# Swaps in a minibinder against an eL8/eL30/eS12/Gadd45 domain protein

The target is a ribosomal protein eL8/eL30/eS12/Gadd45 domain-containing protein from Clostridia.

Target sequence: MEIKNNTRLYGMLGFAMRAGRVIIGTEIVCSSMSRRGKDSPKLVLVSFTASAGTKKKVLTKSEFYHIDCIVIDIDSGELGRLLGKTYAPTVIAITDERFADEIKRAIGSDNQGGDQ

Starting binder sequence: MSLEEALEERLKKSFPGVDEDIKRFIAMIFLLFLRMVEKYGGPDTDPEKRKELLEELEEFLKEYEKNYDKELADFGRKVFKELYEAYEEYIK

Predicted structure:
């Protein structure tokens, strides 16, 4: 039984969404970054199709609040479909530490194929 | 022993020697199960809530099978079965 990297990341986002541990939307994610506790963002994901302004805003704010933030190779249309939405979000956050850790691991696996 | 620890021990017994990718899939199934238990009532879960838990897990796996991988969804059902059995033993 073998899990492909794309399927693993997509599946993990599905797990987090079904568990109710995903915040969707640039403004909601940004406003949530100052929160503390179990509902606070643990990992922010930004679609590569987000505008340069959105990427800069989200990355800068995430750095200020010490929240891991990763630009992912998933366009906003695909991200919307994975999350069961009729719109195309460019920013989401994972609010569960353990889901976030597994998602980061899956993203890191995508980079093992010759980076460095 | 906590519920989480009891469930982890059950998984180690039931699925020994799996490769790293399968371990990660099991970990995600496990996390989803834990979060669903939180949603449906924790250690005081009544029988009707336990039925809803099983229904939610099956709905997820049907969706996963449809969109991603049937073999992994079938394996996920085996993992959920073991977790559910251990959960029932724990709350007994």
């Amino acid at each position: 039984m073998e899990i492909k990297n794309n399927t693993r990341l997509y599946g993990m986002l599905g797990f987090a969404m079904r568990a109710g541990r995903v915040i969707i939307g640039t403004e909601i994610v940004c406003s949530s970054m100052s929160r503390r506790g179990k509902d606070s963002p643990k990992l922010v994901l930004v679609s590569f199709t987000a505008s340069a302004g959105t990427k800069k805003k989200v990355l800068t704010k995430s750095e200020f609040y010490h929240i891991d933030c990763i630009v992912i190779d998933i366009d906003s249309g695909e991200l919307g479909r994975l999350l069961g939405k009729t719109y195309a979000p460019t920013v989401i956050a994972i609010t569960d530490e353990r889901f976030a850790d597994e998602i980061k691991r899956a993203i890191g696996s995508d980079n093992q194929g010759g980076d460095q | 022993m906590s519920l989480e620890e009891a469930l982890e021990e059950r998984l180690k017994k039931s699925f020994p020697g799996v490769d790293e990718d399968i371990k990660r899939f099991i970990a995600m199934i496990f996390l989803l199960f834990l979060r669903m238990v939180e949603k449906y009532g924790g250690p005081d879960t009544d029988p009707e809530k336990r039925k809803e838990l099983l229904e939610e897990l099956e709905e997820f796996l049907k969706e996963y099978e449809k969109n991603y991988d049937k073999e992994l969804a079938d394996f996920g059902r085996k993992v959920f079965k073991e977790l559910y059995e251990a959960y029932e033993e724990y709350i007994k």

All structures and binding effects described here are computed, and none has been measured.

## Leu34Glu/Glu71Val

What happens when the starting binder, the first baseline, takes the swaps Leu34Glu/Glu71Val? Its Leu34, in helix 2, grazes target Arg98, while Glu71, in helix 4, has no lasting contact with the target.

Predicted affinity decreases. The model cannot place this mutant reliably, so its contacts are unknown, and neither swap can be blamed individually.

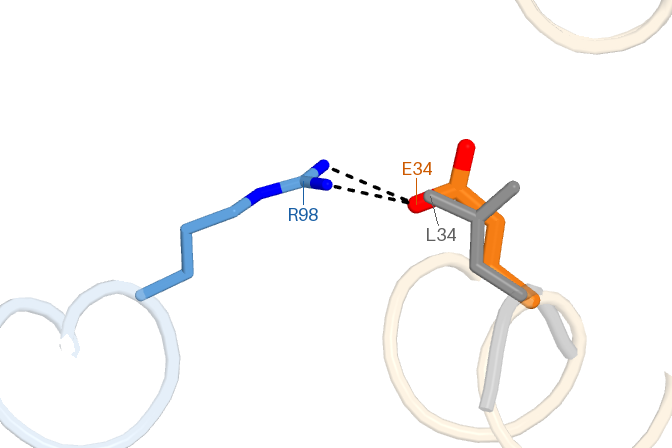
Leu34Glu beside target Arg98, with the old side chain in gray, the new one in orange and target residues in blue. In every panel, a dashed line is a polar contact in that particular model; the text follows the consensus of the predictions, so the two can differ.

## Glu71Arg

What does Glu71Arg do alone, reversing the charge of a binder residue that has no regular partner on the target?

The mutant is less likely to bind, by the model, and its position on the target is uncertain. Contacts offer no explanation, though added positive charge may be unwelcome near a site rich in arginines.

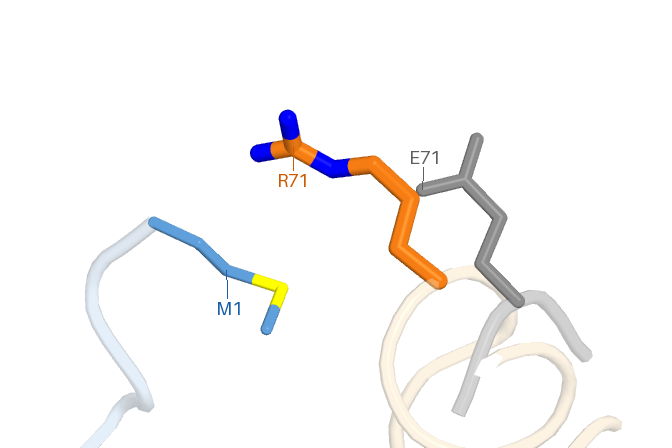
Glu71Arg, shown with target Met1.

## Met28Phe/Phe75Leu

How does Met28Phe/Phe75Leu fare? Binder Met28, in helix 2, nestles among target Met12, Phe15, Phe99 and Glu102, whereas Phe75, in helix 4, does not engage the target consistently.

The pair is predicted to be damaging, and no dependable complex emerges. A rigid ring may be too bulky where the flexible methionine sat, but the swap at 75 could also contribute by disturbing the binder's fold.

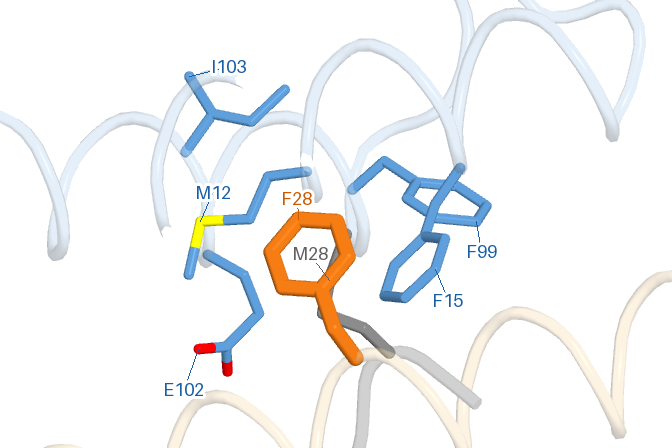
Met28Phe among target Met12, Phe15, Phe99, Glu102 and Ile103.

## Glu4Leu

Binder Glu4, in helix 1, forms a salt bridge with target Arg98. What follows from Glu4Leu?

This mutant underperforms in silico, with no trustworthy binding arrangement. Leucine has no charge to offer the arginine, so the likely cost is the loss of that ion pair.

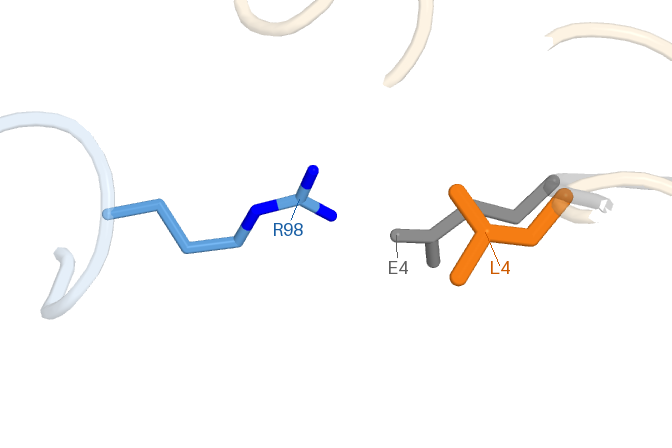
Glu4Leu near target Arg98, with the mutant laid onto the earlier design's pose.

## Arg35Ala

What is the effect of Arg35Ala in helix 2? The binder's arginine rests against target Ala19 and pairs with target Asp96, and it also lies near the like charge of target Arg21.

Predicted affinity increases, and this mutant becomes the baseline. Alanine keeps the contact with Ala19 while shedding both the salt bridge and the repulsion. Relief from the neighboring positive charge, or from fitting a long side chain here, apparently outweighs the lost pairing.

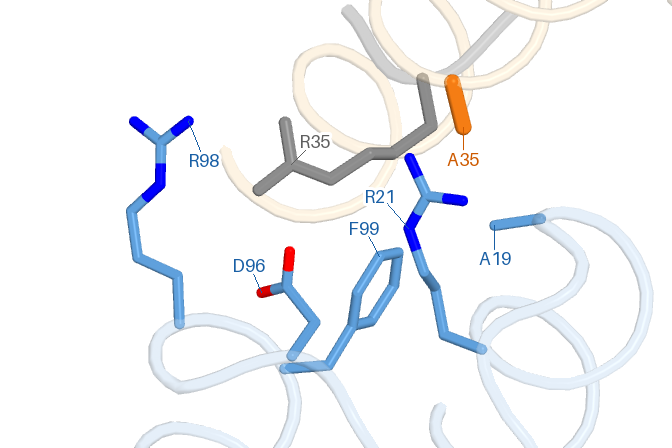
Arg35Ala with target Ala19, Arg21, Asp96, Arg98 and Phe99.

## Glu4Phe

How does the baseline respond to Glu4Phe, which puts an aromatic ring in place of the glutamate paired with target Arg98?

The swap is predicted to be damaging, and the model settles on no clear placement. Aromatic rings can stack against arginine, but with both leucine and phenylalanine falling short, the negative charge seems to be what matters.

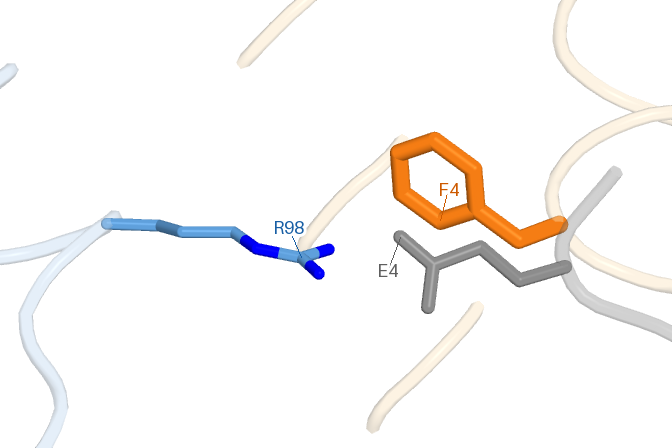
Glu4Phe beside target Arg98.

## Met28Pro

What comes of Met28Pro, at the binder position surrounded by target Met12, Phe15, Phe99 and Glu102?

Predicted affinity decreases sharply, and the complex cannot be modelled with assurance. Proline lacks the backbone hydrogen that helical bonding requires, so it probably distorts helix 2 in the middle of the binding face.

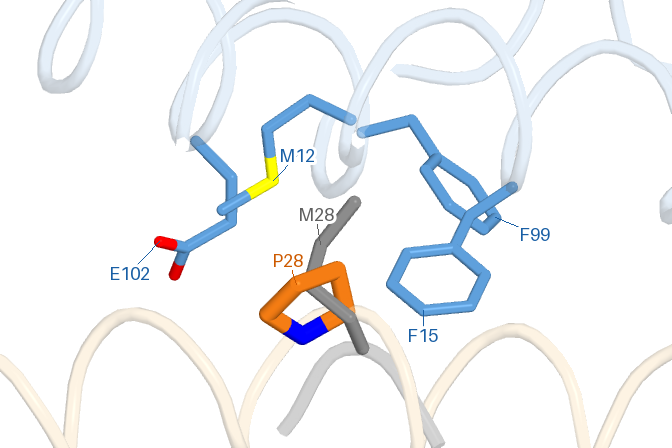
Proline replacing Met28, with target Met12, Phe15, Phe99 and Glu102.

## Phe60His

Binder Phe60, in helix 3, lies against target Phe15 and Arg18. How does Phe60His compare?

It underperforms the baseline in silico. Histidine retains those neighbors, reaches target Gly14 and hydrogen-bonds to Arg18, while binder Tyr64 picks up target Gly11. However, binder Glu56 and Glu59 lose their salt bridges to Arg18. The new bond probably cannot repay those losses and the poorer hydrophobic cover that a smaller, polar ring gives Phe15.

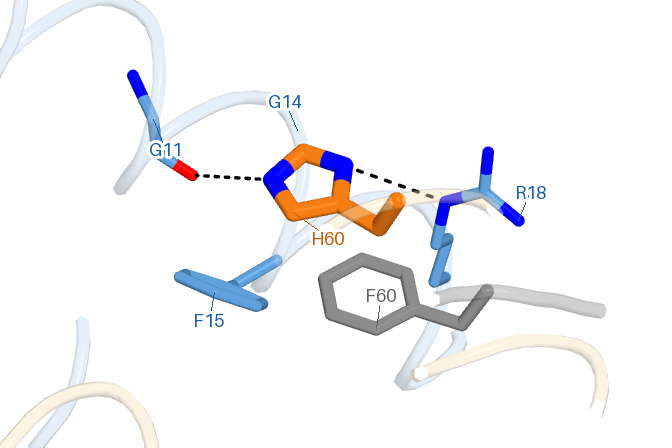
Phe60His with target Gly11, Gly14, Phe15 and Arg18.

## Glu71Asn

In the current baseline, binder Glu71 leans on target Met1. What does Glu71Asn change?

The swap is predicted to be tolerated, ranking about level, and the baseline keeps its glutamate. The shorter asparagine only skims Met1, and binder Glu38 loses a salt bridge to target Lys38. Neither contact appears essential. Taken with Glu71Arg, this suggests that position 71 accepts a neutral polar residue more readily than a long, positive one.

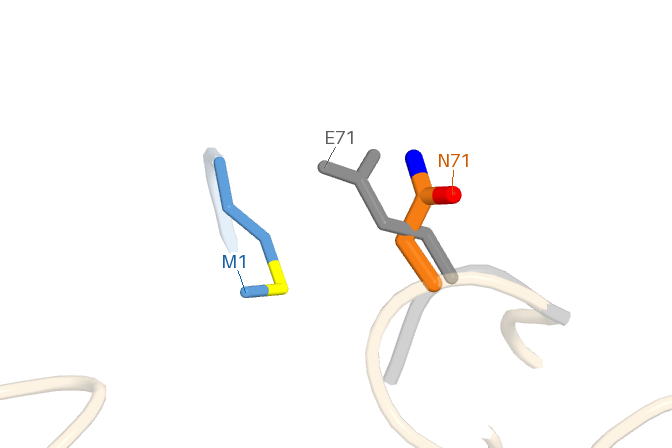
Glu71Asn next to target Met1.

## Leu31Val

What happens with Leu31Val, where the binder's helix 2 presses against target Arg98 and Phe99?

By the model, the mutant is less likely to bind, and its docking is unresolved. Valine is shorter and branches close to the backbone, so it may both miss the surface leucine covers and sit less comfortably in the helix.

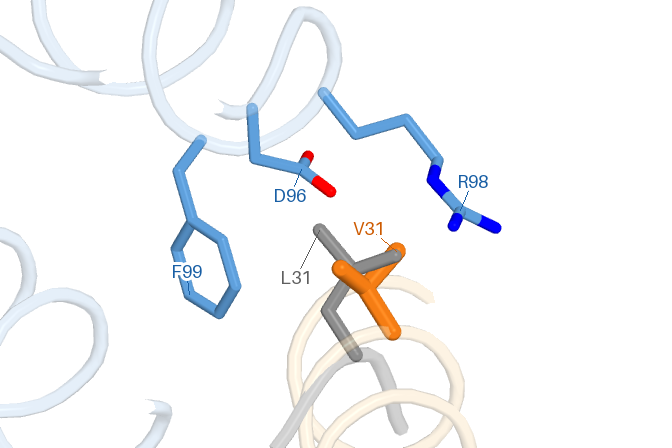
Leu31Val with target Asp96, Arg98 and Phe99.

## Phe60Leu

What about Phe60Leu, which replaces the binder's ring against target Phe15 and Arg18 with an aliphatic side chain?

Predicted affinity decreases. Leucine still touches both residues, and binder Arg24 gains a salt bridge with target Glu102, but binder Glu59 loses its pairing with Arg18. As with histidine, keeping the same neighbors is not enough, which suggests a preference for a ring that is both broad and nonpolar.

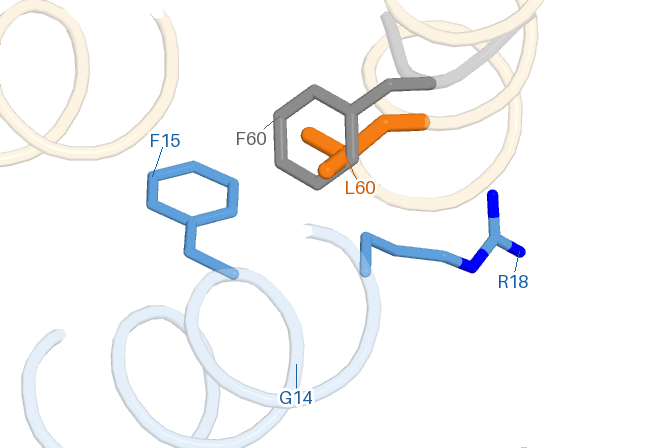
Phe60Leu with target Gly14, Phe15 and Arg18.

## Asp19Pro/Leu31Ile

How does Asp19Pro/Leu31Ile perform? Binder Asp19, in a loop, brushes target Met1, and Leu31 sits against target Arg98 and Phe99.

The double mutant underperforms in silico. Isoleucine keeps both partners, proline has no persistent target contact, and the bridge from binder Glu38 to target Lys38 disappears. Isoleucine shares valine's early branching and may fit poorly for that reason, but the proline could equally be responsible.

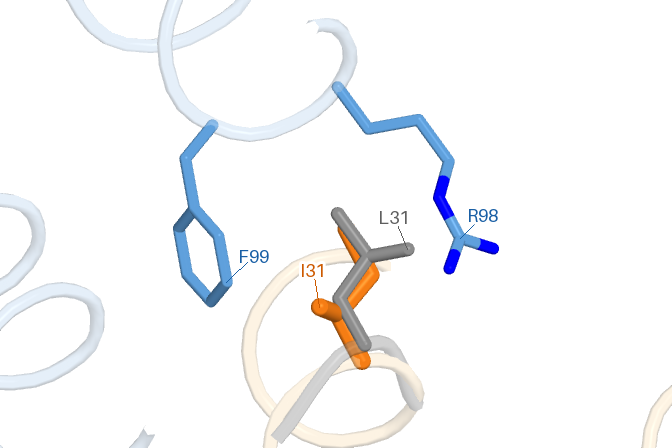
Leu31Ile against target Arg98 and Phe99.

## Leu31Lys

What does Leu31Lys do, bringing a long, charged side chain to the binder's contact with target Arg98 and Phe99?

It is predicted to be severely damaging, and no credible complex is found. Lysine would put positive charge beside Arg98 and a polar group against Phe99. That plausibly costs more than the change of shape with valine or isoleucine, both of which remain hydrophobic.

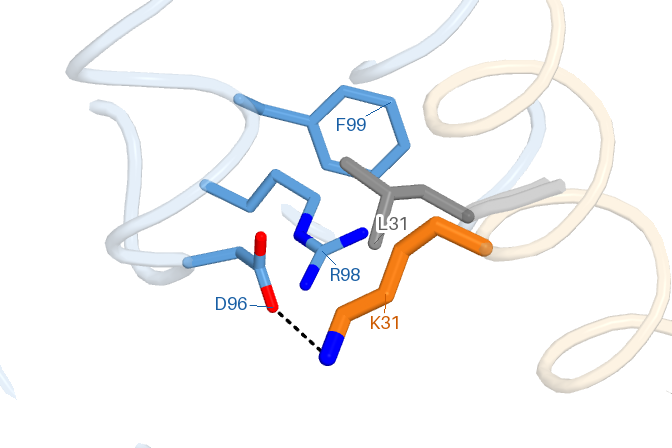
Leu31Lys near target Asp96, Arg98 and Phe99.

## Ala35Gln

Binder Ala35 touches target Ala19. Where does Ala35Gln, a longer but uncharged replacement, leave the design?

The model rates it less likely to bind. Glutamine keeps Ala19 and hydrogen-bonds to target Arg21, while binder Met36 and Phe60 gain contacts with target Arg18 and Gly14, respectively. Yet binder Glu38 loses its salt bridge to Arg21, and binder Glu59 its bridge to Arg18. Since alanine outranks both arginine and glutamine, a small residue may leave the surrounding charges freer to pair.

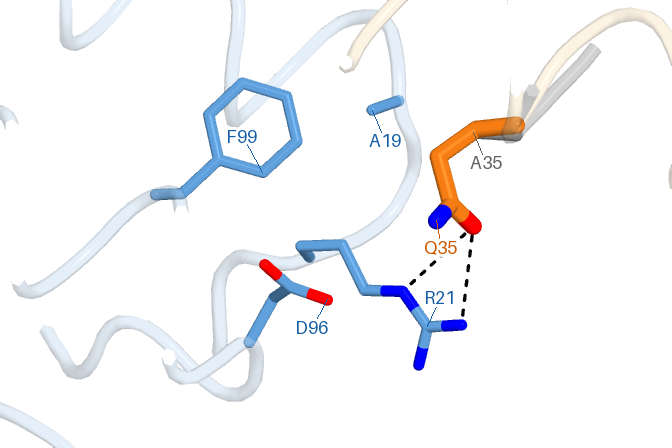
Ala35Gln with target Ala19, Arg21, Asp96 and Phe99.

## Met28Gly

What results from Met28Gly, which removes the binder side chain lying among target Met12, Phe15, Phe99 and Glu102?

The mutant outperforms in silico and is carried forward as the baseline. Glycine makes only glancing contact with Met12, Phe15 and Phe99. Meanwhile, binder Arg24 forms a salt bridge with Glu102 and no longer sits close to the like charge of target Arg8.

Glycine usually destabilizes a helix, but here the freed space may let helix 2 settle more favorably on the target. That reading fits the result for the mutant carrying phenylalanine, while proline's problem is more likely its backbone.

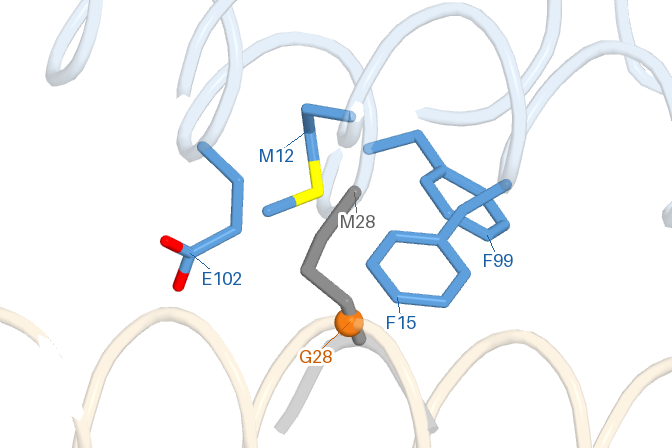
Met28Gly with target Met12, Phe15, Phe99 and Glu102.

## Asp69Ser

Binder Asp69 lies in the loop after helix 3, without a stable partner on the target. What is the effect of Asp69Ser?

The swap is predicted to be advantageous, so it joins the baseline. Serine does not engage the target either, but the adjacent binder Tyr68 gains a hydrogen bond to the backbone of target Tyr10. The benefit may be indirect, through a loop adjustment that repositions Tyr68.

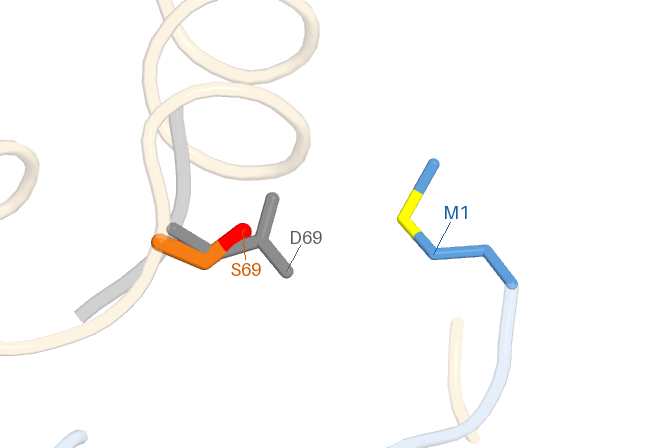
Asp69Ser, shown with target Met1.

## Thr45Ser

What about Thr45Ser, at another binder loop residue that makes no sustained contact with the target?

Predicted affinity is essentially unchanged, and the baseline retains threonine. Serine also stays clear of the target. Dropping a methyl group while keeping the hydroxyl presumably matters little away from the interface.

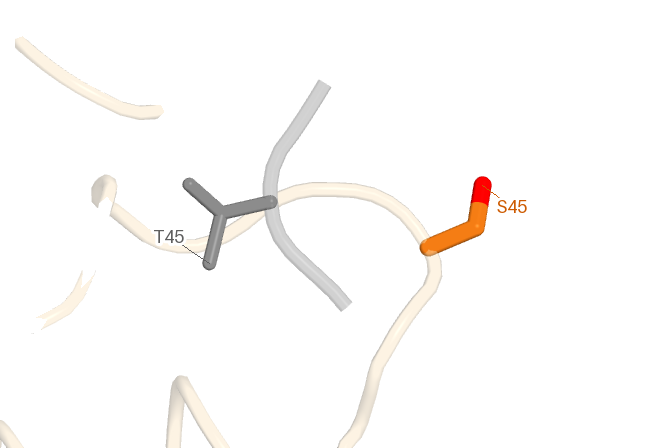
Thr45Ser, with the old binder laid onto the new pose and no target residue near enough to draw.

## Phe25Val/Leu54Val

How does Phe25Val/Leu54Val fare? Binder Phe25, in helix 2, rests on target Phe15, while Leu54, in helix 3, has no regular contact with the target.

The mutant is far less likely to bind, by the model. Val25 only just reaches target Met12 and Phe15, and Val54 remains off the interface. Losing the aromatic contact with Phe15 is a plausible cause, although valine at 54 could also weaken the binder's fold, and the two effects are not separated.

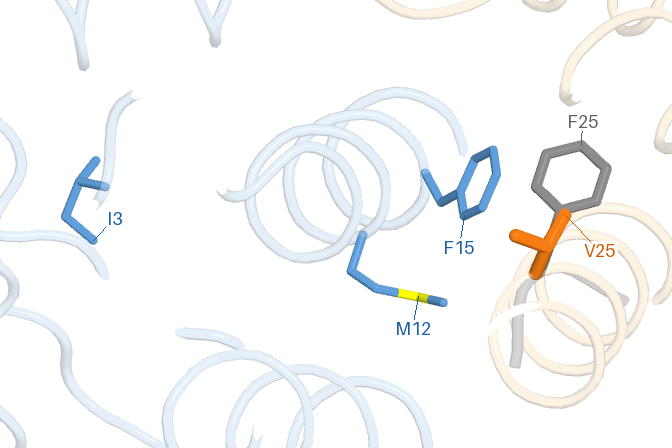
Phe25Val with target Ile3, Met12 and Phe15.

## Arg24Phe/Ile29Ala

What does Arg24Phe/Ile29Ala do to helix 2? Binder Arg24 touches target Arg8, Glu102 and Arg105, pairing with Glu102 while lying near the like charge of Arg105. Binder Ile29 contacts target Phe15.

Predicted affinity increases, and both swaps enter the baseline. Phe24 lies against target Arg8, Met12, Arg105, Ala106 and Ser109, and Ala29 still reaches Phe15. Binder Ala27 and Glu56 gain close contacts with target Glu102 and Arg18, respectively, while binder Tyr68 loses its hydrogen bond to target Tyr10.

A neutral ring may suit this arginine-flanked patch by covering nonpolar surface without repulsion, and alanine may ease the fit against Phe15. Because the swaps come together, neither can claim the gain.

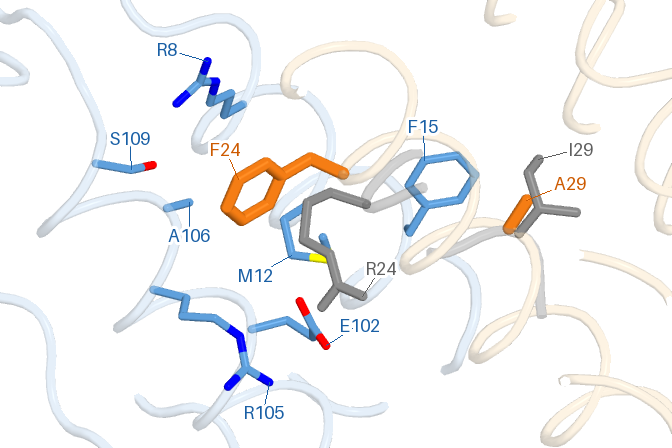
Arg24Phe/Ile29Ala with target Arg8, Met12, Phe15, Glu102, Arg105, Ala106 and Ser109.

## The resulting design

Which design ranks best overall? It is the one carrying Arg24Phe/Met28Gly/Ile29Ala/Arg35Ala/Asp69Ser, which far outperforms the starting binder in silico and has a confidently modelled interface.

Final binder sequence: MSLEEALEERLKKSFPGVDEDIKFFIAGAFLLFLAMVEKYGGPDTDPEKRKELLEELEEFLKEYEKNYSKELADFGRKVFKELYEAYEEYIK

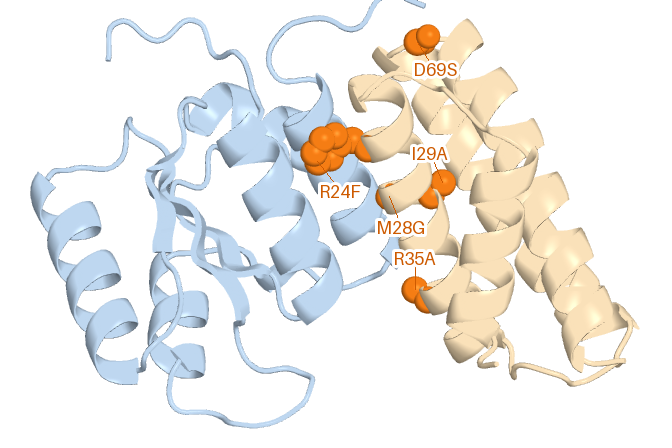
The whole final complex, with the target in pale blue, the binder in pale orange and side chains that differ from the start as orange spheres.

## What does this target want from a binder?

The predictions favor a hydrophobic center, supplied by binder helices 2 and 3, around target Met12, Phe15 and Phe99. Binder position 60 does best with phenylalanine against Phe15 and Arg18, and position 31 with leucine against Arg98 and Phe99. Phe24 and Phe25 also belong to the best design, though the evidence for each comes from paired swaps. Binder Leu32, which covers target Phe15, Arg18 and Ala19, is untested.

Between these large side chains, the model prefers small ones: glycine at 28, alanine at 35 and, less certainly, alanine at 29. Serine is favored over aspartate at loop position 69, despite making no direct contact.

Around the center, the modelled interface meets the target's arginines with acidic residues. Binder Glu4 pairs with Arg98, Asp21 with Arg8 and Glu38 with Arg21, while Glu56, Glu59 and Glu63 surround Arg18. Of these, only Glu4 is tested directly, and it outranks both hydrophobic replacements.

The predictions argue against positive charge at binder positions 31, 35 and 71, proline at 28, and smaller substitutes for Leu31 or Phe60. They also give little reason to add a hydrogen bond when existing salt bridges to target Arg18 or Arg21 are lost in exchange.